# Side-chain requirements of a minibinder against a staphylococcal DUF2977 protein

An exposed β-strand presents a mixed chemical problem. Its backbone needs hydrogen-bond partners, while the side chains around it may need either nonpolar cover or polar company. The site studied here, on a DUF2977 domain-containing protein from Staphylococcus, combined such a strand with a glycine-containing loop and an acidic helix and loop. All structures and all effects on binding described below were computed rather than measured.

Target sequence: MQILLNKENEITSYATIGGFENGIEIEKYPDTFTEMFEPRMFKYVDGAIVKNDNFNKTDDSQIKVKSYEERILALEETVSTQQSQIQELINNQSQA

Starting binder, 90 residues: SPSYYEYLIPERNIERLVEANIEYFAERGIKRVLIEIVRLRRGFRVDVYDEKGRRKNAVYFPAFEQAETFMLRLKERFERLGIEVELKIN

Here is the predicted structure of the unmutated complex.
């Protein structure tokens, strides 16, 4: 797993496969890390993930999200449109 | 809000993550994937499962738009390689 750190050594993101520019590779992390994670909830200190004493769950405004059904439908429509465009390009390339 | 801008993932990192996932699944001959966006208390996690239901990747994004971009780019790239893709938003 790779993690991203800010200037305060607080963890701001993670990825199990792949990595980040300036990412840090770690082998061990708490079993609940990927489920409980919020930006700045943890720090990386002396090769270990530790809880950040300066973290306050009430500080940040929540990100508003459209209904999941609306997002699914929009994504499916976008992908269908892209597939049609790609097929059209393939058909044009196949013509001599 | 200003707080979520601070945690946005740079585009070059999103591309790096996409390429790594494509390589990982293609090299292992995986023929079907499930890509799921999971809403967290703050932000989103994108999970990528193999055909046996094993989670191979988990990536955190602060904004839904970035999770969506990552998922859609993965879908396009996997399908280009003949890998079947299922999408789910939770």

In the starting model, binder strand 3 paired with the target through backbone hydrogen bonds from A58 and Y60 to target S13, Y14 and T16. Binder helix 1 lay along the target loop from I17 to E21, and binder arginines faced target E35 and E38. Each trial changed the binder and was compared with the current lead, initially the starting design.

## Helix 1 and the start of strand 3

Trial 1, R12E/R16M, was predicted to be neutral and was not kept. Binder R12 had formed a salt bridge with target E21, which a glutamate could not maintain. The methionine at 16 rested against target F20 and E21, where the arginine had made only glancing contact. The loss and gain may have offset each other, or both may have mattered little.

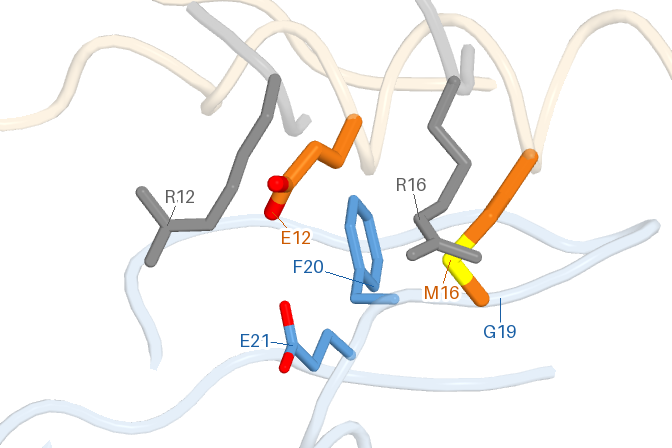
R16M and R12E near target G19, F20 and E21, with old side chains in gray, new ones in orange and target residues in blue. Dashes in these pictures mark polar contacts in a single prediction; only those that persist from model to model count as bonds in the text.

In trial 2, N13W/E68M left computed binding about the same, and the lead stood. Binder N13 had touched target F20 and hydrogen-bonded to the backbone of target E21. Tryptophan reached target L4 as well as F20 and also hydrogen-bonded to E21, but the broader contact brought no evident benefit. Binder position 68 had no consistent target partner.

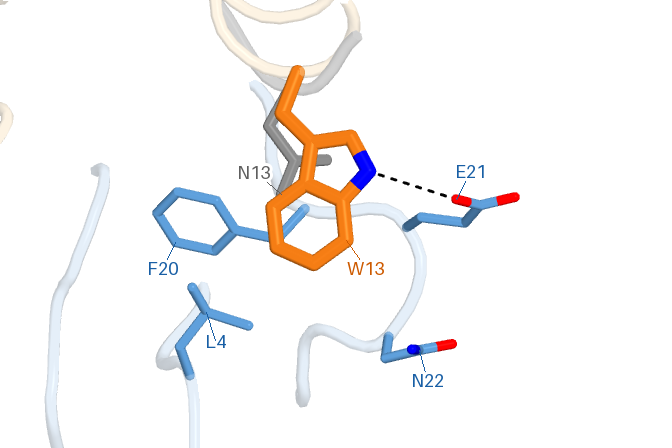
N13W near target L4, F20, E21 and N22, with the old binder overlaid on the new pose.

Trial 3, K56R/L72I, was predicted to be neutral and was set aside. Either basic residue at binder position 56 only grazed target T16 and I17, and position 72 stayed off the interface. Both changes preserved the character of the side chain.

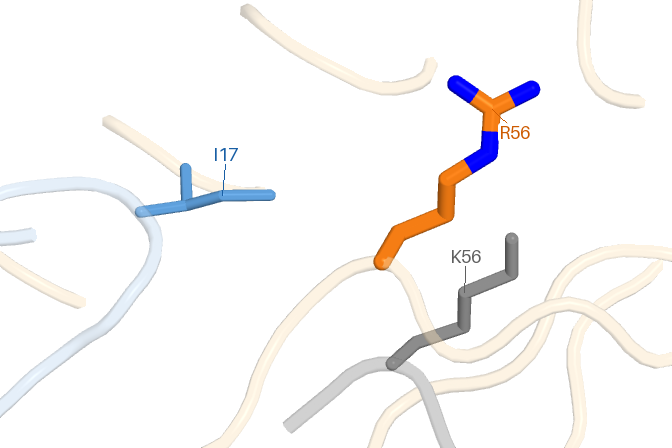
K56R near target I17.

## Strand 2 and the edges of the interface

In trial 4, R45I lowered computed binding and was rejected. On binder strand 2, R45 had lain against target Y14 and T34, hydrogen-bonded to the T34 backbone and formed a salt bridge with target E35. Isoleucine scarcely reached Y14 or T34, and the binder moved, losing contacts to the target loop through its L17 and N57. This single change suggested that a short, nonpolar side chain could not replace arginine's reach and polar tip.

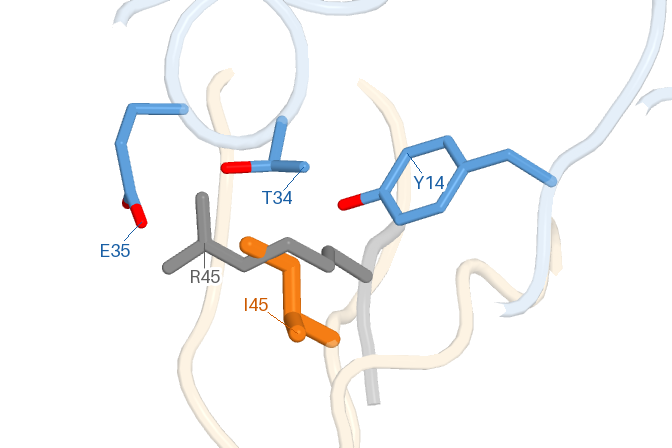
R45I near target Y14, T34 and E35.

Trial 5, N13L/Y24F/R55Y, was predicted to be strongly deleterious and was dropped. In the lead, binder N13 had hydrogen-bonded to the target E21 backbone, Y24 had covered target I17, and R55 had bonded to target T34 and E35. Each change removed a polar or charged group, but the variant could not be placed reliably on the target, so no new contacts were available to explain the loss.

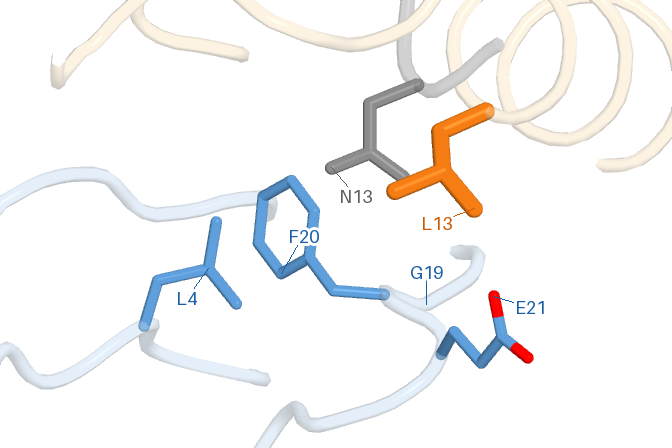
N13L near target L4, G19, F20 and E21.

With Y7F/F44V/R45H, in trial 6, computed binding went down and the lead was retained. Phenylalanine at binder position 7 kept tyrosine's contacts with target T12, P39 and R40, and position 44 had none to lose. Histidine at 45 made only marginal contact with target Y14 and T34 and lacked the salt bridge to E35. The resemblance to trial 4 made R45H the likeliest cause.

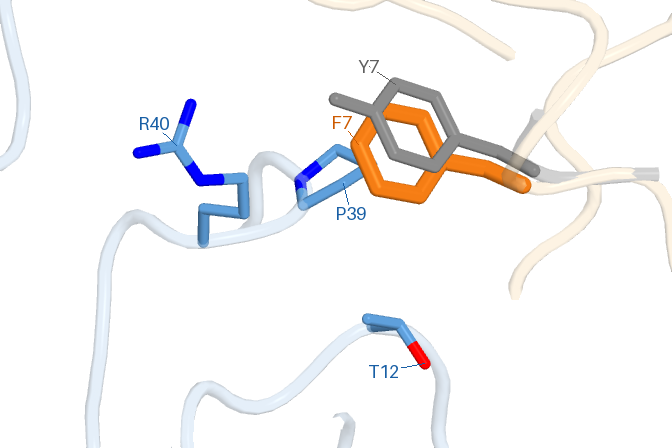
Y7F near target T12, P39 and R40, with the old binder superposed on the new pose.

Trial 7, S3K/Y24M/F64Y, was expected to hurt binding and was not adopted. Methionine at binder position 24 still touched target I17, the tyrosine at 64 gained a contact with target Y68, and position 3 remained unengaged. The binder shifted, but the contacts did not explain the decline.

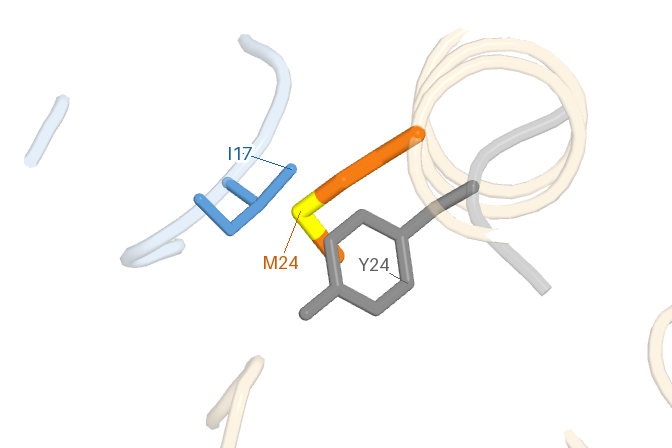
Y24M beside target I17.

## Contacts with the target loops

Trial 8, N13D/R42V, was predicted to be beneficial and became the current lead. Aspartate at binder position 13 retained the contact with target F20 and the hydrogen bond to the E21 backbone, despite bringing its negative charge near that glutamate. Valine at loop position 42 kept the contact with target E38 and added one with target K64, while binder R16 settled against E21. Removing a positive charge near a target lysine may have helped, but the two changes were not tested separately.

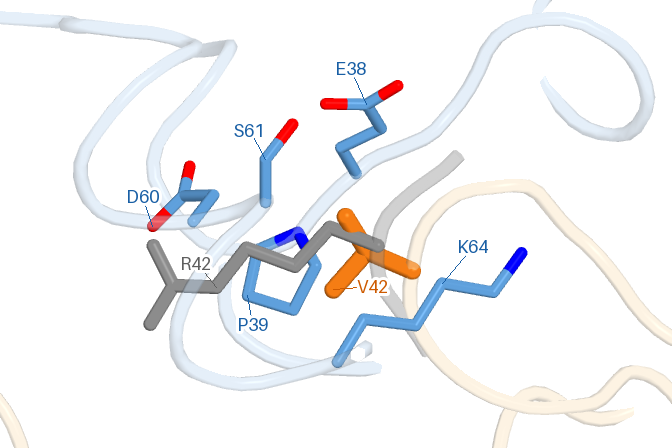
R42V near target E38, P39, D60, S61 and K64.

In trial 9, L17N/R45N/F64L reduced computed binding and was discarded. Binder position 17 traded leucine's packing against target G18 and G19 for a hydrogen bond to the G19 backbone. Asparagine at 45 hydrogen-bonded to target Y14 and the T34 backbone, but neither it nor binder R55 now formed a salt bridge with E35. Leucine at 64 touched target Y68. The new contacts apparently did not repay the lost packing and charge pairing.

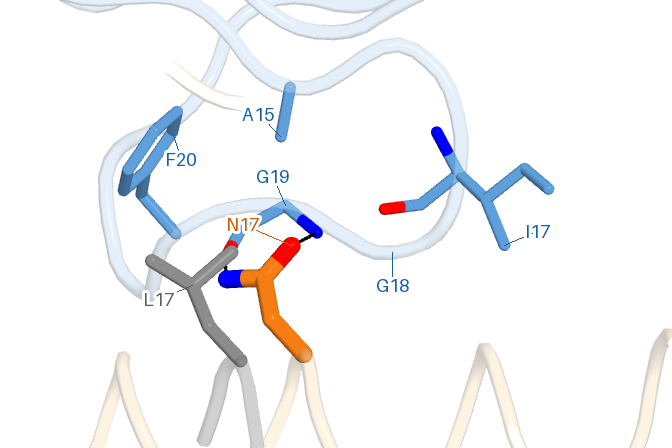
L17N near target A15, I17, G18, G19 and F20.

N57S, in trial 10, raised computed binding and was carried forward. On binder strand 3, N57 had hydrogen-bonded to the backbone of target T16 and I17. Serine gave up those bonds but stayed against I17, which binder N21 now also touched. The smaller side chain may have eased the fit around I17, although the same N21 contact had appeared in earlier trials without a predicted gain. Keeping these side-chain hydrogen bonds was evidently unnecessary.

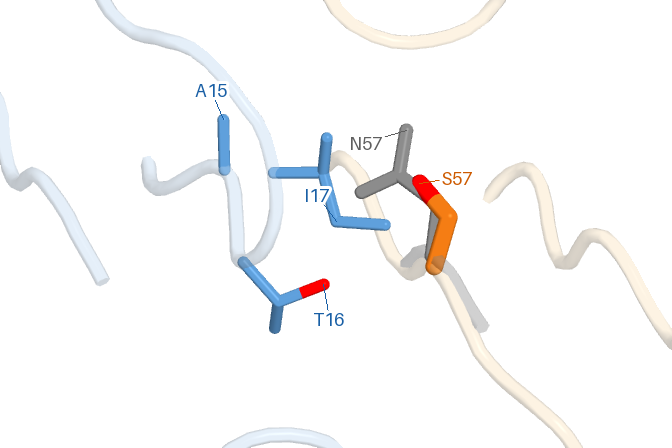
N57S beside target A15, T16 and I17.

Trial 11, D13A/L17P, produced a large fall in computed binding and was rejected. Alanine at binder position 13 lost the hydrogen bond to the target E21 backbone and hardly reached F20. Proline at 17 made only faint contacts where leucine had covered target G18, G19 and F20. Proline also lacks the backbone NH that a helix uses, so distortion of helix 1 may have compounded the loss.

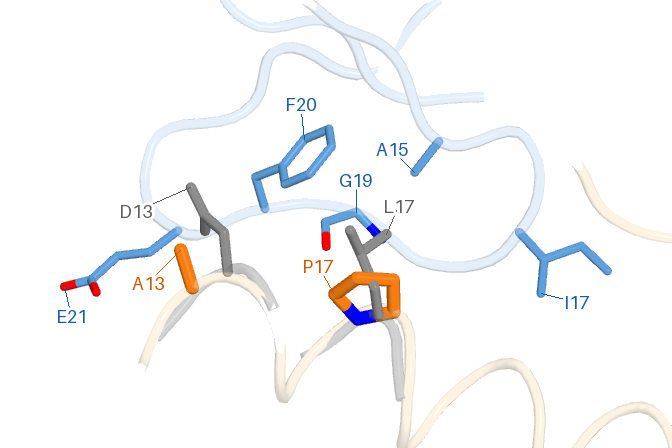
L17P and D13A near target A15, I17, G19, F20 and E21, with the old binder overlaid on the new pose.

In trial 12, D13Y/A20I/R45Q was expected to hurt binding severely, and the lead stood. Tyrosine at binder position 13 touched target L4, F20 and E21 and hydrogen-bonded to N22 instead of the E21 backbone. Isoleucine at 20 contacted target I17, as alanine had. Glutamine at 45 bonded to target Y14 rather than T34, and the salt bridges from binder positions 45 and 55 to E35 both disappeared. Bulk at 13 had been tolerated in trial 2, which pointed toward the loss of R45, though crowding at position 20 could have contributed.

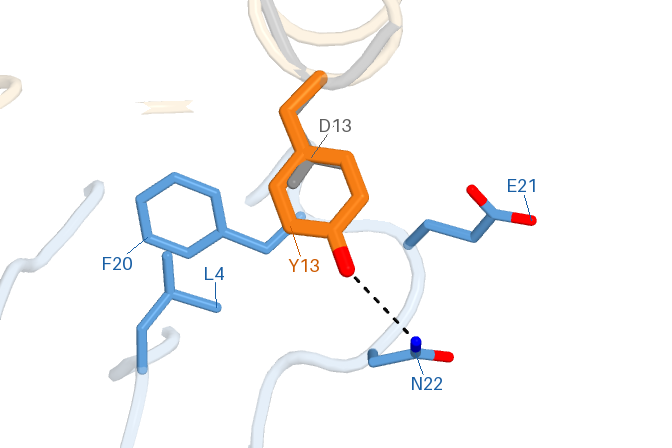
D13Y near target L4, F20, E21 and N22, with the old binder superposed on the new pose.

## The paired strand and its surroundings

Trial 13, R55E/Y60F, was predicted to be neutral and was not kept. Glutamate at binder position 55 gave up arginine's bonds to target T34 and E35. Phenylalanine at 60 preserved the backbone pairing and the contacts with target S13, Y14, F37 and P39. Unless the effects cancelled, both the R55 salt bridge and the Y60 hydroxyl were dispensable.

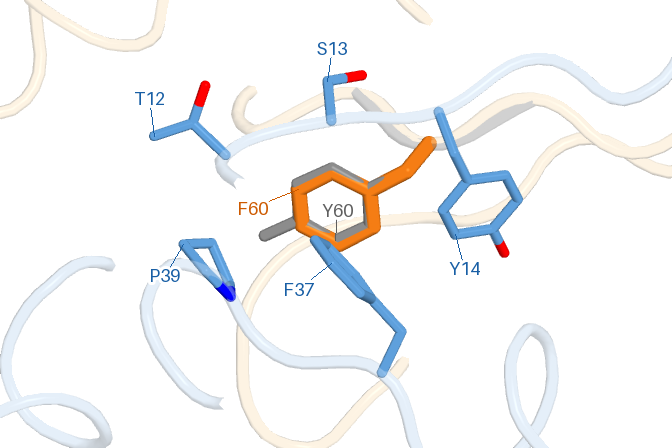
Y60F among target T12, S13, Y14, F37 and P39, with the old binder overlaid on the new pose.

Computed binding held steady with R16Y in trial 14, so arginine was retained. Binder R16 had rested against target F20, whereas tyrosine lay over target G18 and G19. This helix position appeared able to exchange one loop contact for another at little cost.

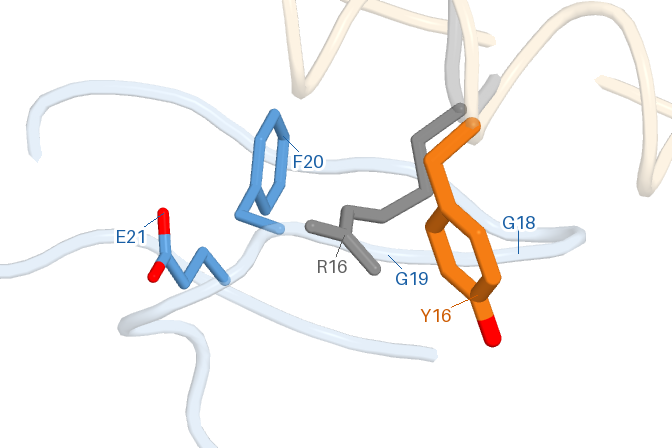
R16Y near target G18, G19, F20 and E21.

In trial 15, Y5P/Y60W/I89V was predicted to be beneficial and became the current lead. Tryptophan at binder position 60 kept the backbone hydrogen bonds and touched the same target residues, S13, Y14, F37 and P39. Its larger ring may have covered this mostly nonpolar patch more fully. Binder positions 5 and 89 made no lasting target contact, but they could have influenced the fold or the accompanying shift in placement, so the gain could not be assigned to tryptophan alone.

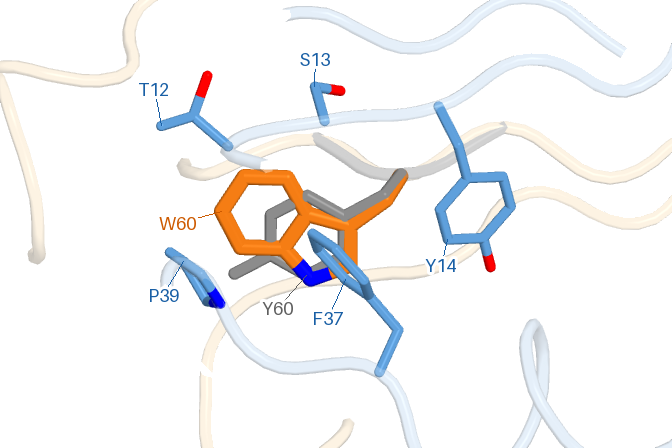
Y60W among target T12, S13, Y14, F37 and P39, with the old binder superposed on the new pose.

Trial 16, K56R, made no appreciable difference to computed binding and was not adopted. As in trial 3, both side chains merely brushed target T16 and I17.

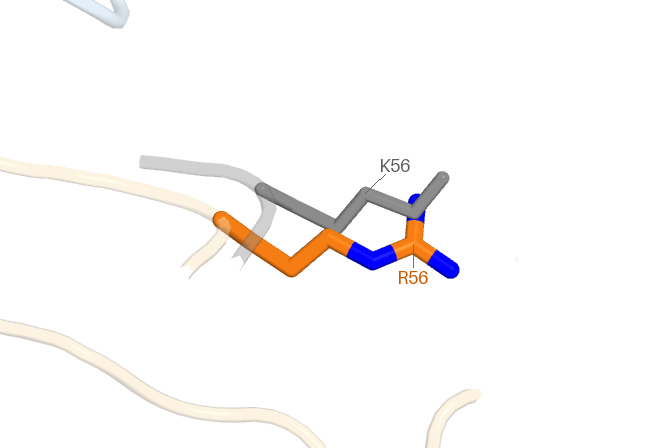
K56R, with no target residue close enough to be drawn.

Y24F/V42P, in trial 17, was expected to hurt binding and was dropped. Phenylalanine at binder position 24 still met target I17, and proline at 42 still met target E38 and P39. However, the neighboring binder R41 lost its salt bridge to E38 and its contact with target K57. Proline's constrained backbone may have repositioned this loop, though a cost from removing the Y24 hydroxyl could not be excluded.

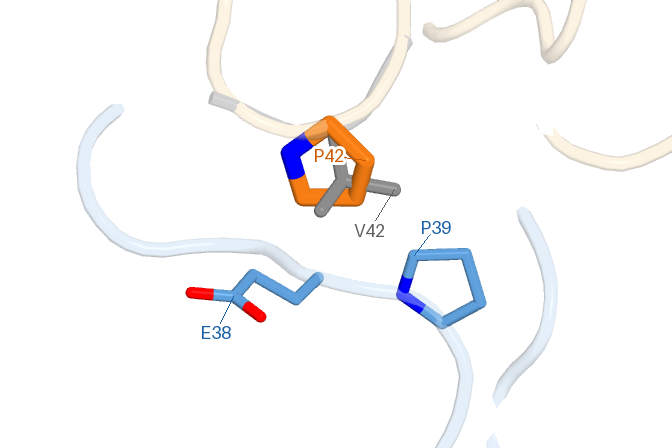
V42P near target E38 and P39, with the old binder overlaid on the new pose.

In trial 18, F44I was predicted to be neutral, and the lead was unchanged. Neither hydrophobic residue at this position on binder strand 2 engaged the target consistently.

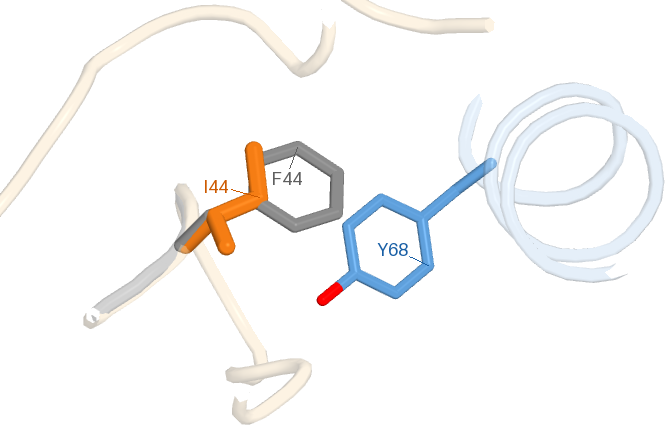
F44I with target Y68, the old binder superposed on the new pose.

Trial 19, L17H/W60L, lowered computed binding and was rejected. Histidine at binder position 17 touched target G18, G19 and F20 and hydrogen-bonded to the G19 backbone. Leucine at 60 preserved the strand pairing and the contacts with target Y14 and F37, but no longer packed against S13 or P39. Reduced coverage of that patch was a plausible cause, as was placing a polar ring at 17.

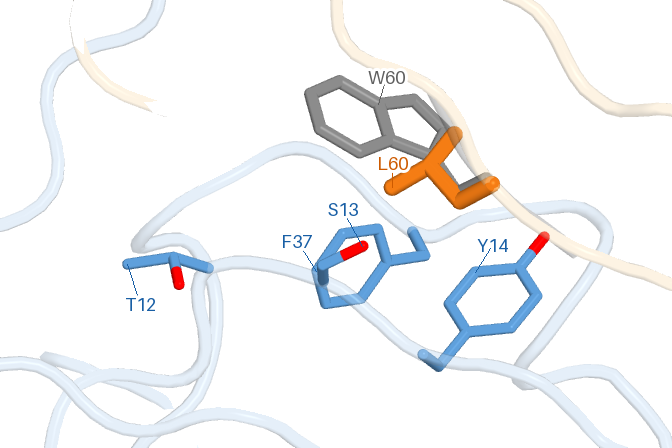
W60L near target T12, S13, Y14 and F37, with the old binder overlaid on the new pose.

## What the target wants from a binder

The best design came from trial 15 and carried Y5P/N13D/R42V/N57S/Y60W/I89V. Its interface was modelled with confidence, and its predicted binding was far better than that of the starting design.

Final binder: SPSYPEYLIPERDIERLVEANIEYFAERGIKRVLIEIVRLRVGFRVDVYDEKGRRKSAVWFPAFEQAETFMLRLKERFERLGIEVELKVN

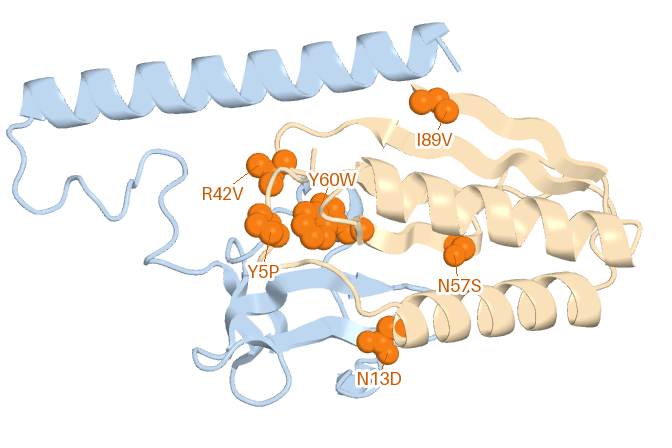
The final complex, with the target in pale blue, the binder in pale orange and side chains that differ from the start as orange spheres.

The predictions favored a binder strand paired with target S13, Y14 and T16 through the backbone of positions 58 and 60, with an aromatic side chain at 60 over target Y14, F37 and P39. Tryptophan featured in the best design and phenylalanine appeared tolerated, whereas the leucine variant fared worse. Beside target I17, a small serine at binder position 57 was preferred to asparagine.

Near target T34 and E35, the predictions favored arginine at binder position 45. Every variant replacing it fared worse, although the final model retained only its hydrogen bond to the T34 backbone. Binder R55 appeared more expendable. Near target E38, the favored loop had R41 forming a salt bridge and valine, rather than proline, at 42.

Along the target loop from I17 to E21, the favored helix carried a residue at 13 able to hydrogen-bond to E21, leucine at 17 over the glycines, and tyrosine at 24 against I17. These preferences were less certain because they came from combined changes. Overall, the predictions argued against shortening binder R45, shrinking the aromatic residue at 60, or putting proline or a polar side chain at 17, and added hydrogen bonds were no assurance of better computed binding.